# Ranking minibinder variants against zebrafish NUDT18

The target is the 8-oxo-dGDP phosphatase NUDT18 of Danio rerio: MDSQSSILEENLEKILRGEGLEFDSVAEQVDPVTLRKNVCYIVGAVIFNSKEEVLMVQEAKRECYGRWYLPAGRMEECESILEALQREVREEAGIDCQPITLLLVQEQGPRWVRFIFLAEETGGSLKTTAEADDESLQAHWWDRKSPLPLRAHDILSLIDAGLKYRRNPWFPVTQPVDFPCHVVCQRLFLTFISSRADADDRLWLLMSNNNTSHHPRLPIVVSFRTYISKAVSKLIEDCMPSSYISVHIRGILGVQHNGRIPGKTDGICFNTLVLLENTEEGAEIGSPPSLETDCYRWQEVTNQGLKAKIIERIKDGSVLPFQSL

The starting design is a 109-residue minibinder: SEKVRITIIVEGSPEEIREFLKRVVEIARGLPLFWVVIKEGNRVYIEIRGDPEEVLKLAKEILRIAAELGLKVEVRIEGDPEEVRRALEEILRIAEELGLPVTIEVEVK

Structure prediction before any mutation:
Amino acid sequence: MDSQSSILEENLEKILRGEGLEFDSVAEQVDPVTLRKNVCYIVGAVIFNSKEEVLMVQEAKRECYGRWYLPAGRMEECESILEALQREVREEAGIDCQPITLLLVQEQGPRWVRFIFLAEETGGSLKTTAEADDESLQAHWWDRKSPLPLRAHDILSLIDAGLKYRRNPWFPVTQPVDFPCHVVCQRLFLTFISSRADADDRLWLLMSNNNTSHHPRLPIVVSFRTYISKAVSKLIEDCMPSSYISVHIRGILGVQHNGRIPGKTDGICFNTLVLLENTEEGAEIGSPPSLETDCYRWQEVTNQGLKAKIIERIKDGSVLPFQSL
Amino acid sequence: SEKVRITIIVEGSPEEIREFLKRVVEIARGLPLFWVVIKEGNRVYIEIRGDPEEVLKLAKEILRIAAELGLKVEVRIEGDPEEVRRALEEILRIAEELGLPVTIEVEVK
């Protein structure tokens, strides 16, 4: 086993664990995004007490005055996603919290991304009406049964996801990690599985060819306008335009963000698990699709332990959900 | 070569989606255009790019299949202003002909 192969396997394991990799080259040719100019990130918290009541805040904003919602708000300059979550919960509800995991990432392109967290109370005290301000009027634990005038009903499925995760986690704890990124992009864990009745499955990953790196890298696709998750279609067109390809976006393995330098590190990298399927019946299933460019290559995963982990995540869907709205 | 991109977004049961995609592959086989199926949760995106005439021909047949199967449909049209206008007019006509309620979004370059 040569040292490049060992480095690749270590990097793949890091991504599978929800850790990150340094984001180092592809984006020099693309202008950085800027928070509040061409990207908007929102954080929201699902927090339960010991009675499984959920933390709710009463909105102070004119558009929804007096209605109730989850603690939520826009990320601000120079803060991490986790810092933004803790700040919003503190400002709106008076509660200190510790994030447990992301539950869902929702998106309408780079101009609107929402990070929903399961978190736990660690201190503070519920905001009272005497403490009402522009952030919120008050906070309460809601029993999820009593009538409550909600700002919107979209949060009901989010609360349910939080309950389900607490009781039976179906994907590994996944939290944003501290790595700078200047664009909104996906690093693609783009897989192809060859299945034969009388043989073990074979697994390939699409890798970028790069003269400036001493080890292979996963492809990166940058998002500008449309759904972030759908930027993968550009890569398919560039390298496999003649194939009948179905792309199954399984979900997110990890999220990388730093936010420390406004206008330079305001981007986010999603490490996304993607399965390629051949859509046409009767197509050859022994090998991945032919590539019509030398910018990429197929790399078979021959380490049996690593292969088994990846295939399990794909087949079980044990990934953080990525939802385009 | 990419003067218009049409994305047809459908939702349905797993069995309905399987039948839909089988039929879409049959009509799209060998056409001189780029197309890809993207699956995300319960939603399926058929993205089509190429010559506007060919893109609209395929879009029409895909919408017909979706209507026959009773699928929930959204359409996104992206491209140059004139091509988007032309495509929008044709998609609206097709949806009316099929009696298919459709949400349409447009984006001009």
């Amino acid at each position: 086993m040569d040292s490049q192969s060992s480095i690749l396997e270590e990097n793949l394991e890091k991504i599978l664990r929800g850790e990150g990799l340094e984001f180092d080259s592809v984006a020099e040719q693309v202008d950085p995004v800027t928070l509040r100019k061409n990207v908007c990130y929102i954080v929201g918290a699902v927090i339960f007490n010991s009675k499984e009541e959920v933390l709710m805040v009463q909105e102070a904003k004119r558009e929804c005055y007096g209605r109730w919602y989850l603690p939520a708000g826009r990320m601000e300059e120079c803060e991490s996603i986790l810092e933004a979550l803790q700040r919003e919960v503190r400002e709106e509800a008076g509660i200190d919290c510790q994030p447990i995991t992301l539950l869902l990432v929702q998106e309408q392109g780079p101009r609107w991304v929402r990070f929903i967290f399961l978190a736990e109370e660690t201190g503070g005290s519920l905001k009272t009406t005497a403490e009402a301000d522009d952030e919120s009027l008050q906070a309460h634990w809601w029993d999820r049964k009593s009538p409550l005038p909600l700002r919107a009903h979209d949060i009901l499925s989010l609360i349910d996801a939080g309950l389900k995760y607490r009781r039976n986690p179906w994907f590994p704890v996944t939290q944003p990690v501290d790595f700078p990124c200047h664009v909104v992009c996906q690093r693609l864990f783009l897989t192809f599985i060859s299945s034969r009745a009388d043989a073990d499955d074979r697994l390939w990953l699409l890798m970028s060819n790069n003269n400036t790196s001493h080890h292979p890298r996963l492809p990166i696709v940058v998002s500008f306008r449309t759904y972030i998750s759908k930027a993968v279609s550009k890569l398919i067109e560039d390298c496999m335009p003649s194939s009948y390809i179905s792309v199954h976006i399984r979900g997110i393995l990890g999220v990388q963000h730093n936010g420390r330098i406004p206008g330079k590190t305001d981007g986010i990298c999603f490490n996304t698990l993607v399965l390629l399927e051949n859509t046409e019946e009767g197509a050859e299933i022994g090998s991945p699709p032919s590539l019509e460019t030398d910018c990429y290559r197929w790399q078979e995963v021959t380490n049996q332990g690593l292969k088994a982990k990846i295939i399990e995540r794909i087949k079980d869907g044990s990934v953080l959900p990525f939802q385009s709205l | 070569s990419e003067k218009v991109r049409i994305t047809i977004i459908v939702e349905g049961s797993p069995e309905e989606i399987r039948e839909f995609l089988k039929r879409v592959v049959e009509i799209a086989r060998g056409l001189p255009l780029f197309w890809v199926v993207i699956k995300e949760g319960n939603r399926v995106y058929i993205e089509i790019r190429g010559d506007p005439e060919e893109v609209l021909k395929l879009a029409k047949e895909i919408l017909r299949i979706a209507a026959e199967l009773g699928l929930k449909v959204e359409v996104r049209i992206e491209g140059d202003p004139e091509e988007v206008r032309r495509a929008l007019e044709e998609i609206l006509r097709i949806a009316e002909e099929l009696g298919l309620p459709v949400t349409i979004e447009v984006e001009v370059k």

Nothing here is measured: every structure and outcome is a computed prediction.

The site centres on a target strand, Y244 to I249, and a helix bearing K230, S233 and E237. Binder strand 2 pairs with that strand through the backbones of V37 and K39, while binder strand 3 meets the helix and the target's C-terminal S324.

Residues numbered above 109 always belong to the target, and lower numbers belong to the binder unless stated. Each variant is built on, and compared with, the incumbent, the best design so far.

## R to E at position 43, Y to M at position 45

The takeaway for this pair is that predicted binding deteriorates sharply. On strand 3, R43 hydrogen-bonds to the S324 backbone and Y45 rests against Y227 and K230. Neither replacement keeps a stable contact, and the binder shifts. Either loss could be responsible, and both mutations are dropped.

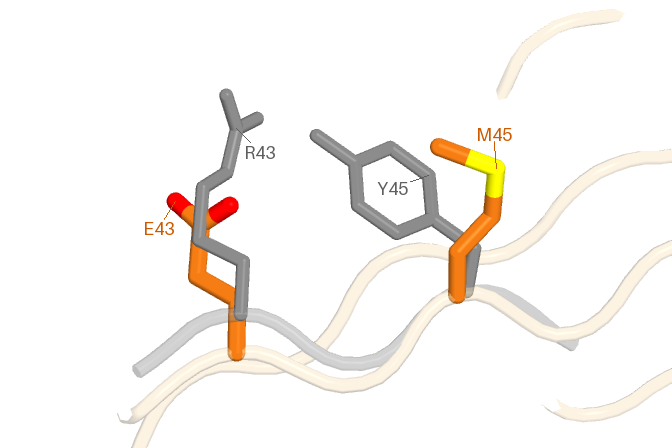
R43E and Y45M, with the old binder overlaid on the new pose, old side chains gray and new ones orange; target residues, blue elsewhere, are too distant to draw. These views use one predicted model apiece and draw its polar contacts as dashes; some don't hold up in repeat predictions, and the text doesn't count them.

## R to T at position 43, Y to M at position 45

These substitutions reduce predicted affinity and are set aside. T43 lacks arginine's bond to S324, M45 gives up the ring's packing and only grazes S324, and the binder sits differently.

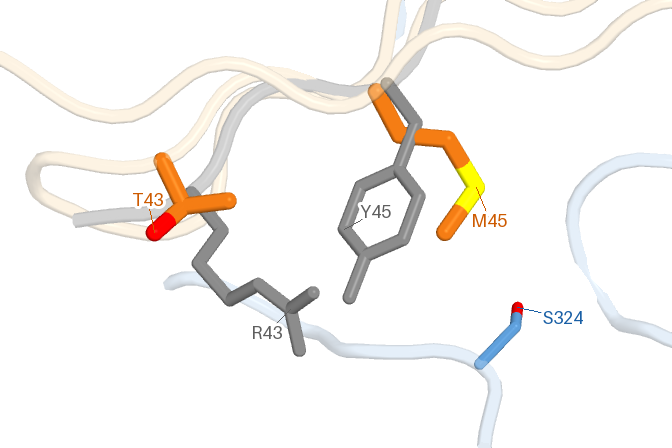
R43T and Y45M near target S324, with the old binder overlaid on the new pose.

## V to T at position 37, Y to M at position 45

In silico, this pair should lower affinity, so the start remains the incumbent. V37 pairs with the backbones of I245 and V247. In the altered pose, T37 pairs with V247 and I249 and hydrogen-bonds to H248, so the strand has slipped along its partner. M45 again only brushes S324. All three variants lacking Y45 move and fare worse, suggesting that its ring helps seat the binder, although none isolates that mutation.

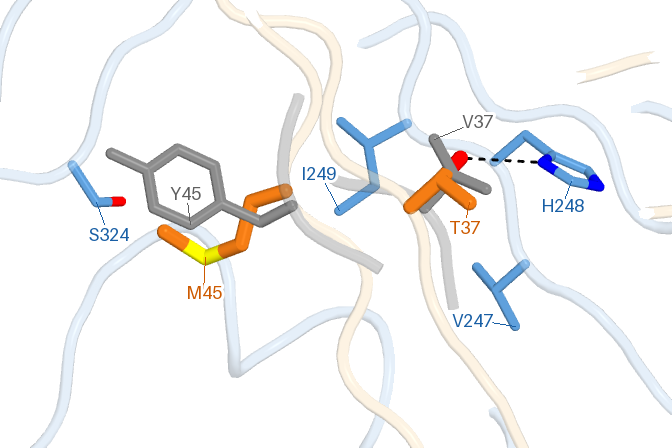
V37T and Y45M with target V247, H248, I249 and S324, the old binder overlaid on the new pose.

## F to W at position 34

Judged against the incumbent, this variant's modelled hold is firmer, and W34 is carried forward. On strand 2, F34 lies against I236, E237 and P241, and tryptophan keeps the latter two. Elsewhere, R5 gains a salt bridge to E237, T7 meets K230 and I38 meets V232, while R29 and G30 release Y244. The larger ring may help by resettling its surroundings.

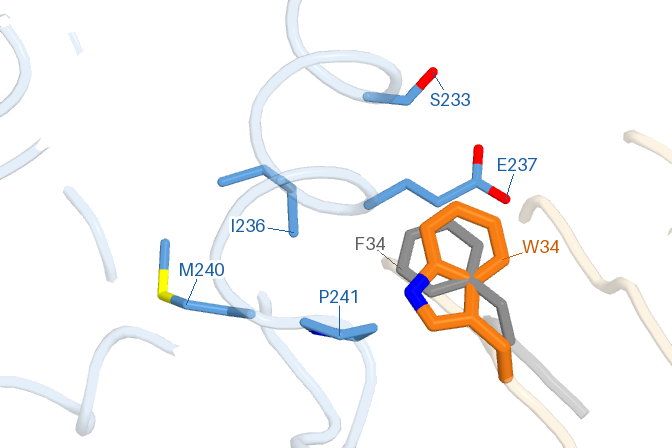
F34W among target S233, I236, E237, M240 and P241.

## E to Q at position 11

Following this mutation, the target is expected to be bound about as well as by the incumbent, so E11 stays. Both side chains merely skim S324 from strand 1, which suggests that charge matters little at this peripheral spot.

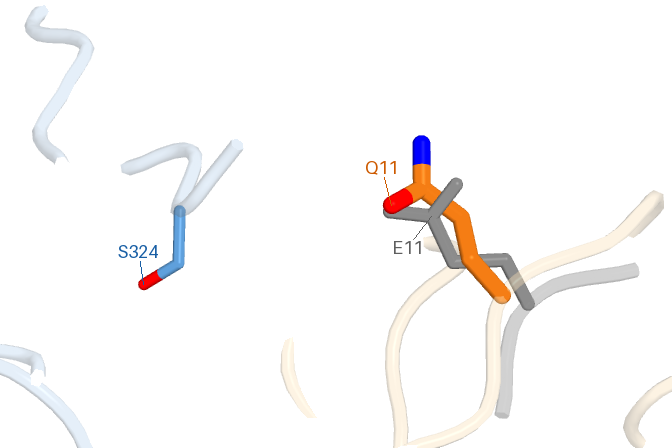
E11Q beside target S324.

## E to W at position 40

The takeaway for tryptophan here is that computed binding deteriorates greatly, and E40 is retained. Although close to the like charge of the target's E107, this strand 2 glutamate hydrogen-bonds to S229 and S324. Tryptophan instead presses against S229, I249 and F322 and bonds to the F322 backbone, while the R5 salt bridge disappears. Added bulk appears a poor substitute for the serine bonds.

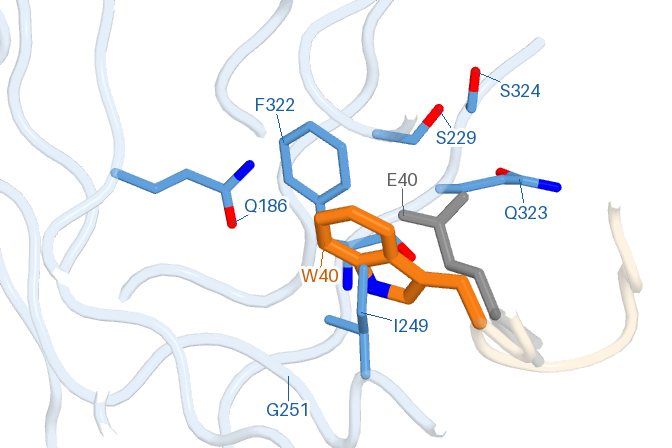
E40W with target residues including S229, I249, F322 and S324.

## W to I at position 35

This substitution slightly enhances predicted affinity and joins the incumbent. Both residues contact Y244, but I35 also forms backbone hydrogen bonds with S243 and I245. Beta-branched side chains favor an extended backbone, which plausibly helps lengthen the strand pairing.

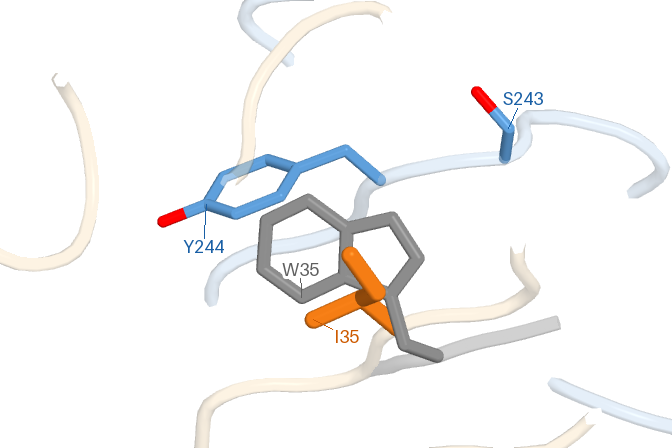
W35I beside target S243 and Y244.

## I to Y at position 38

In silico, this mutation should lower affinity drastically, so I38 stays. Isoleucine nestles between the target's helix and strand, against S233, V247 and I249. The tyrosine variant cannot be placed reliably, leaving no new contacts to interpret. Its long ring may simply not fit.

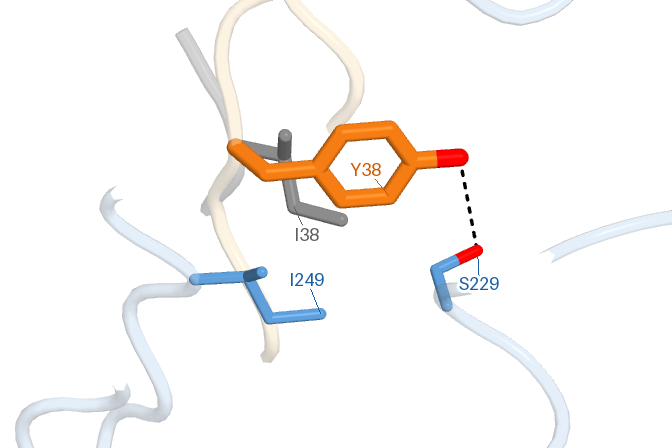
I38Y with target S229 and I249, the old binder overlaid on the new pose.

## K to M at position 39

Judged against the incumbent, this variant's predicted hold is neither firmer nor looser, and it is not kept. Methionine preserves lysine's backbone pairing with V247 and I249 and its packing against H248. The positive charge seems dispensable.

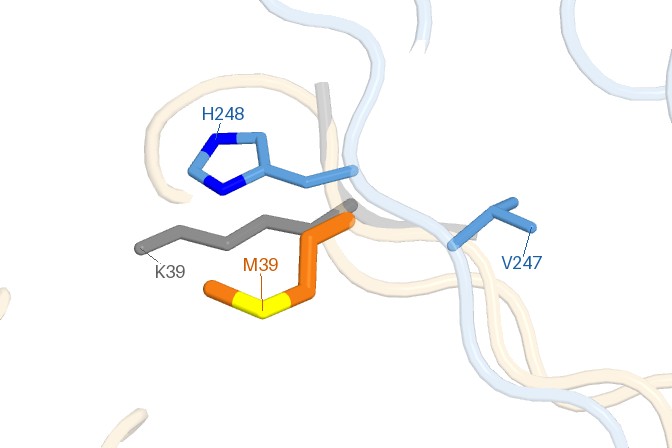
K39M beside target V247 and H248.

## K to H at position 39

Following this mutation, the target is expected to be bound slightly better, and H39 is carried forward. Histidine keeps the same pairing and packing while adding a hydrogen bond to S246. That bond, absent with lysine and methionine, may explain the small gain.

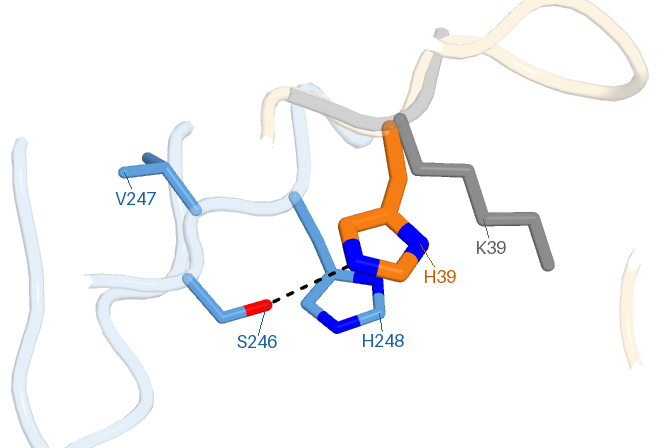
K39H beside target S246, V247 and H248.

## H to L at position 39, E to Y at position 47

The takeaway for this pair is that predicted binding holds steady, leaving the incumbent in place. L39 keeps the backbone pairing but loses the S246 bond. On strand 3, Y47 trades glutamate's salt bridge with K230 and bond to S233 for packing along the helix and hydrogen bonds to S229 and the K230 backbone. The effects may cancel, or both may be small.

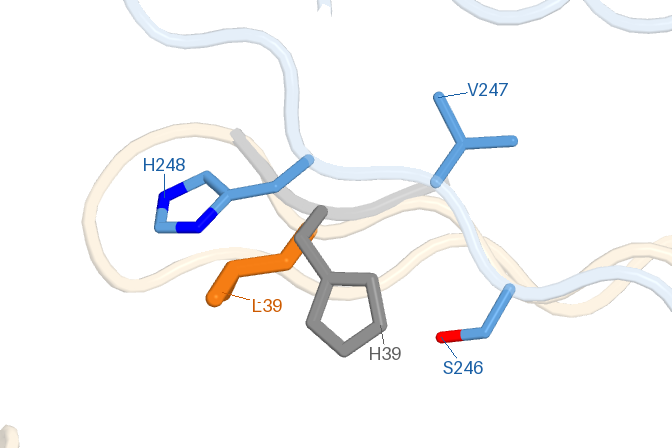
H39L beside target S246, V247 and H248.

## R to F at position 43, R to D at position 76

Together these substitutions are neutral for modelled affinity, and neither is adopted. F43 gives up arginine's contacts with Y227 and lies against S324 and L325. On strand 4, R76 hydrogen-bonds to T226 and the R225 backbone but sits near the positive K230. D76 removes that likely repulsion without making a lasting contact of its own.

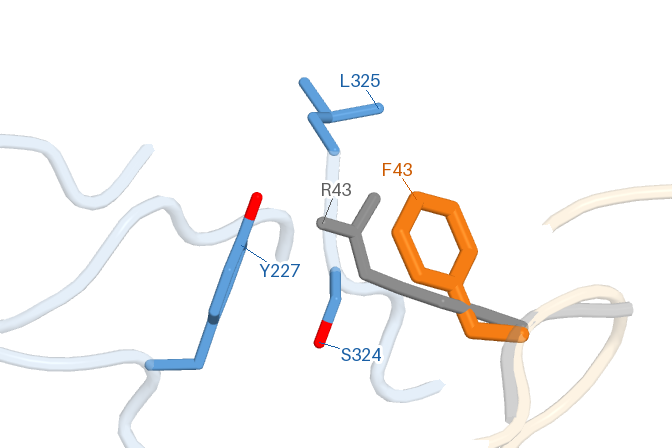
R43F with target Y227, S324 and L325.

## V to E at position 25, R to E at position 76

In silico, this pair should raise affinity, and both mutations enter the incumbent. Position 25, on helix 1, touches Y244 before and after. E76 keeps a hydrogen bond to T226 and replaces the like-charge encounter with K230 by a salt bridge. Glutamate may reach where the shorter aspartate cannot, but neither mutation is tested alone, so the credit belongs to the pair.

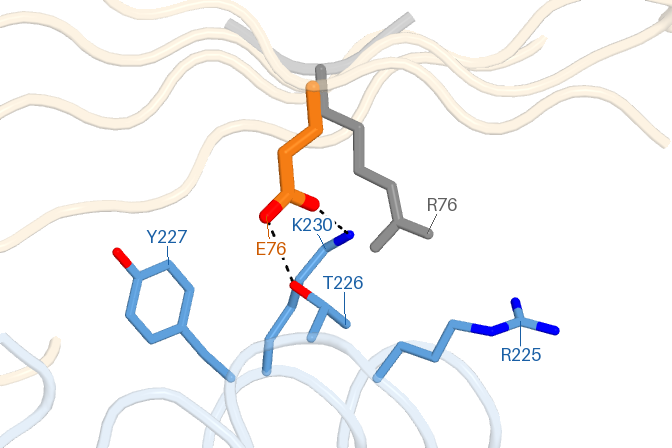
R76E with target R225, T226, Y227 and K230.

## I to L at position 38

Judged against the incumbent, this variant's computed hold is about the same, so I38 remains. Leucine still meets K230, V247 and I249, though not V232. Taken with the tyrosine result, this suggests a space suited to medium-sized aliphatic side chains.

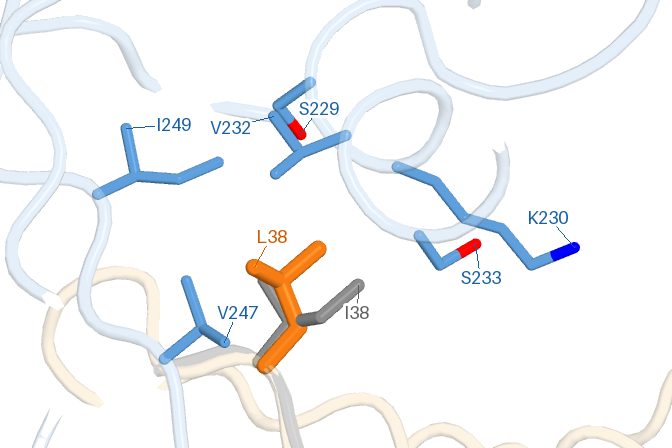
I38L among target S229, K230, V232, S233, V247 and I249.

## R to H at position 5, R to I at position 43

Following these mutations, the target is expected to be bound slightly less well, and both are dropped. On strand 1, H5 loses the salt bridge with E237 and scarcely reaches K230. I43 still touches S324 but cannot reproduce arginine's hydrogen bonds to the S324 and L325 backbones. Either loss could account for the dip.

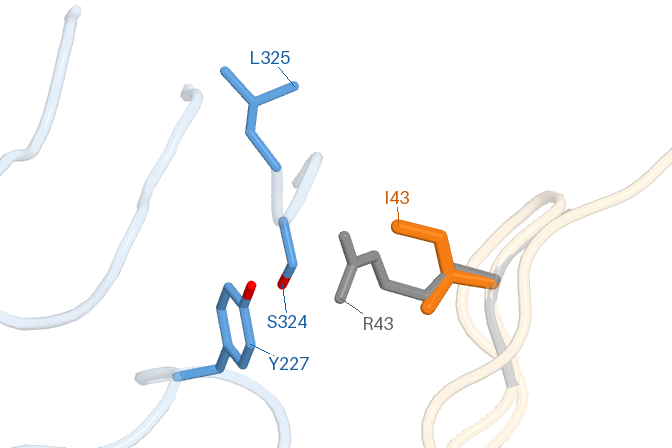
R43I with target Y227, S324 and L325.

## The best-ranked design

The best design carries V to E at position 25, F to W at 34, W to I at 35, K to H at 39 and R to E at 76. Its predicted binding is far better than the start's, and its interface is modelled with confidence.

Its sequence is: SEKVRITIIVEGSPEEIREFLKRVEEIARGLPLWIVVIHEGNRVYIEIRGDPEEVLKLAKEILRIAAELGLKVEVEIEGDPEEVRRALEEILRIAEELGLPVTIEVEVK

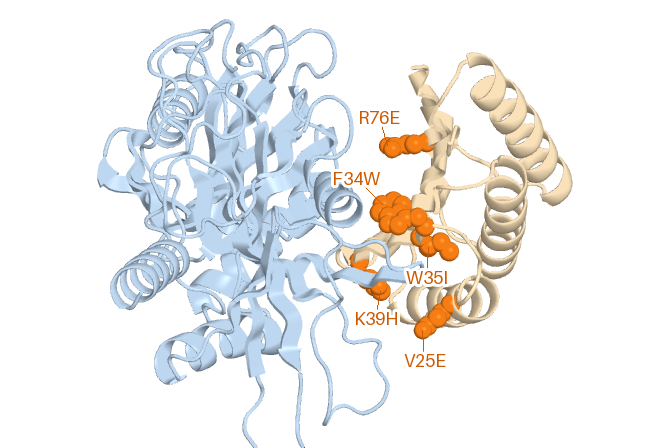
The whole final complex, with the target pale blue, the binder pale orange and side chains that differ from the start as orange spheres.

## What this target wants

The predictions favor a binder strand whose backbone, at positions 35, 37 and 39, pairs with the target from S243 to I249. Isoleucine at 35 and a hydrogen-bonding histidine at 39 each add a little. Facing the target's helix, they favor a large aromatic at 34 and isoleucine or leucine at 38. At 40, they favor glutamate bonding to S229 and S324.

Around this core, the favored design matches charges: R5 and R49 meet E237, and E76 meets K230. E25 lies against Y244, Y45 covers Y227 and K230, and R43 holds the target's C-terminal backbone. Support for these choices is less direct, since it comes from paired mutations or contacts alone.

The predictions argue against tyrosine at 38 and tryptophan at 40, and probably against trading the ring at 45 for methionine.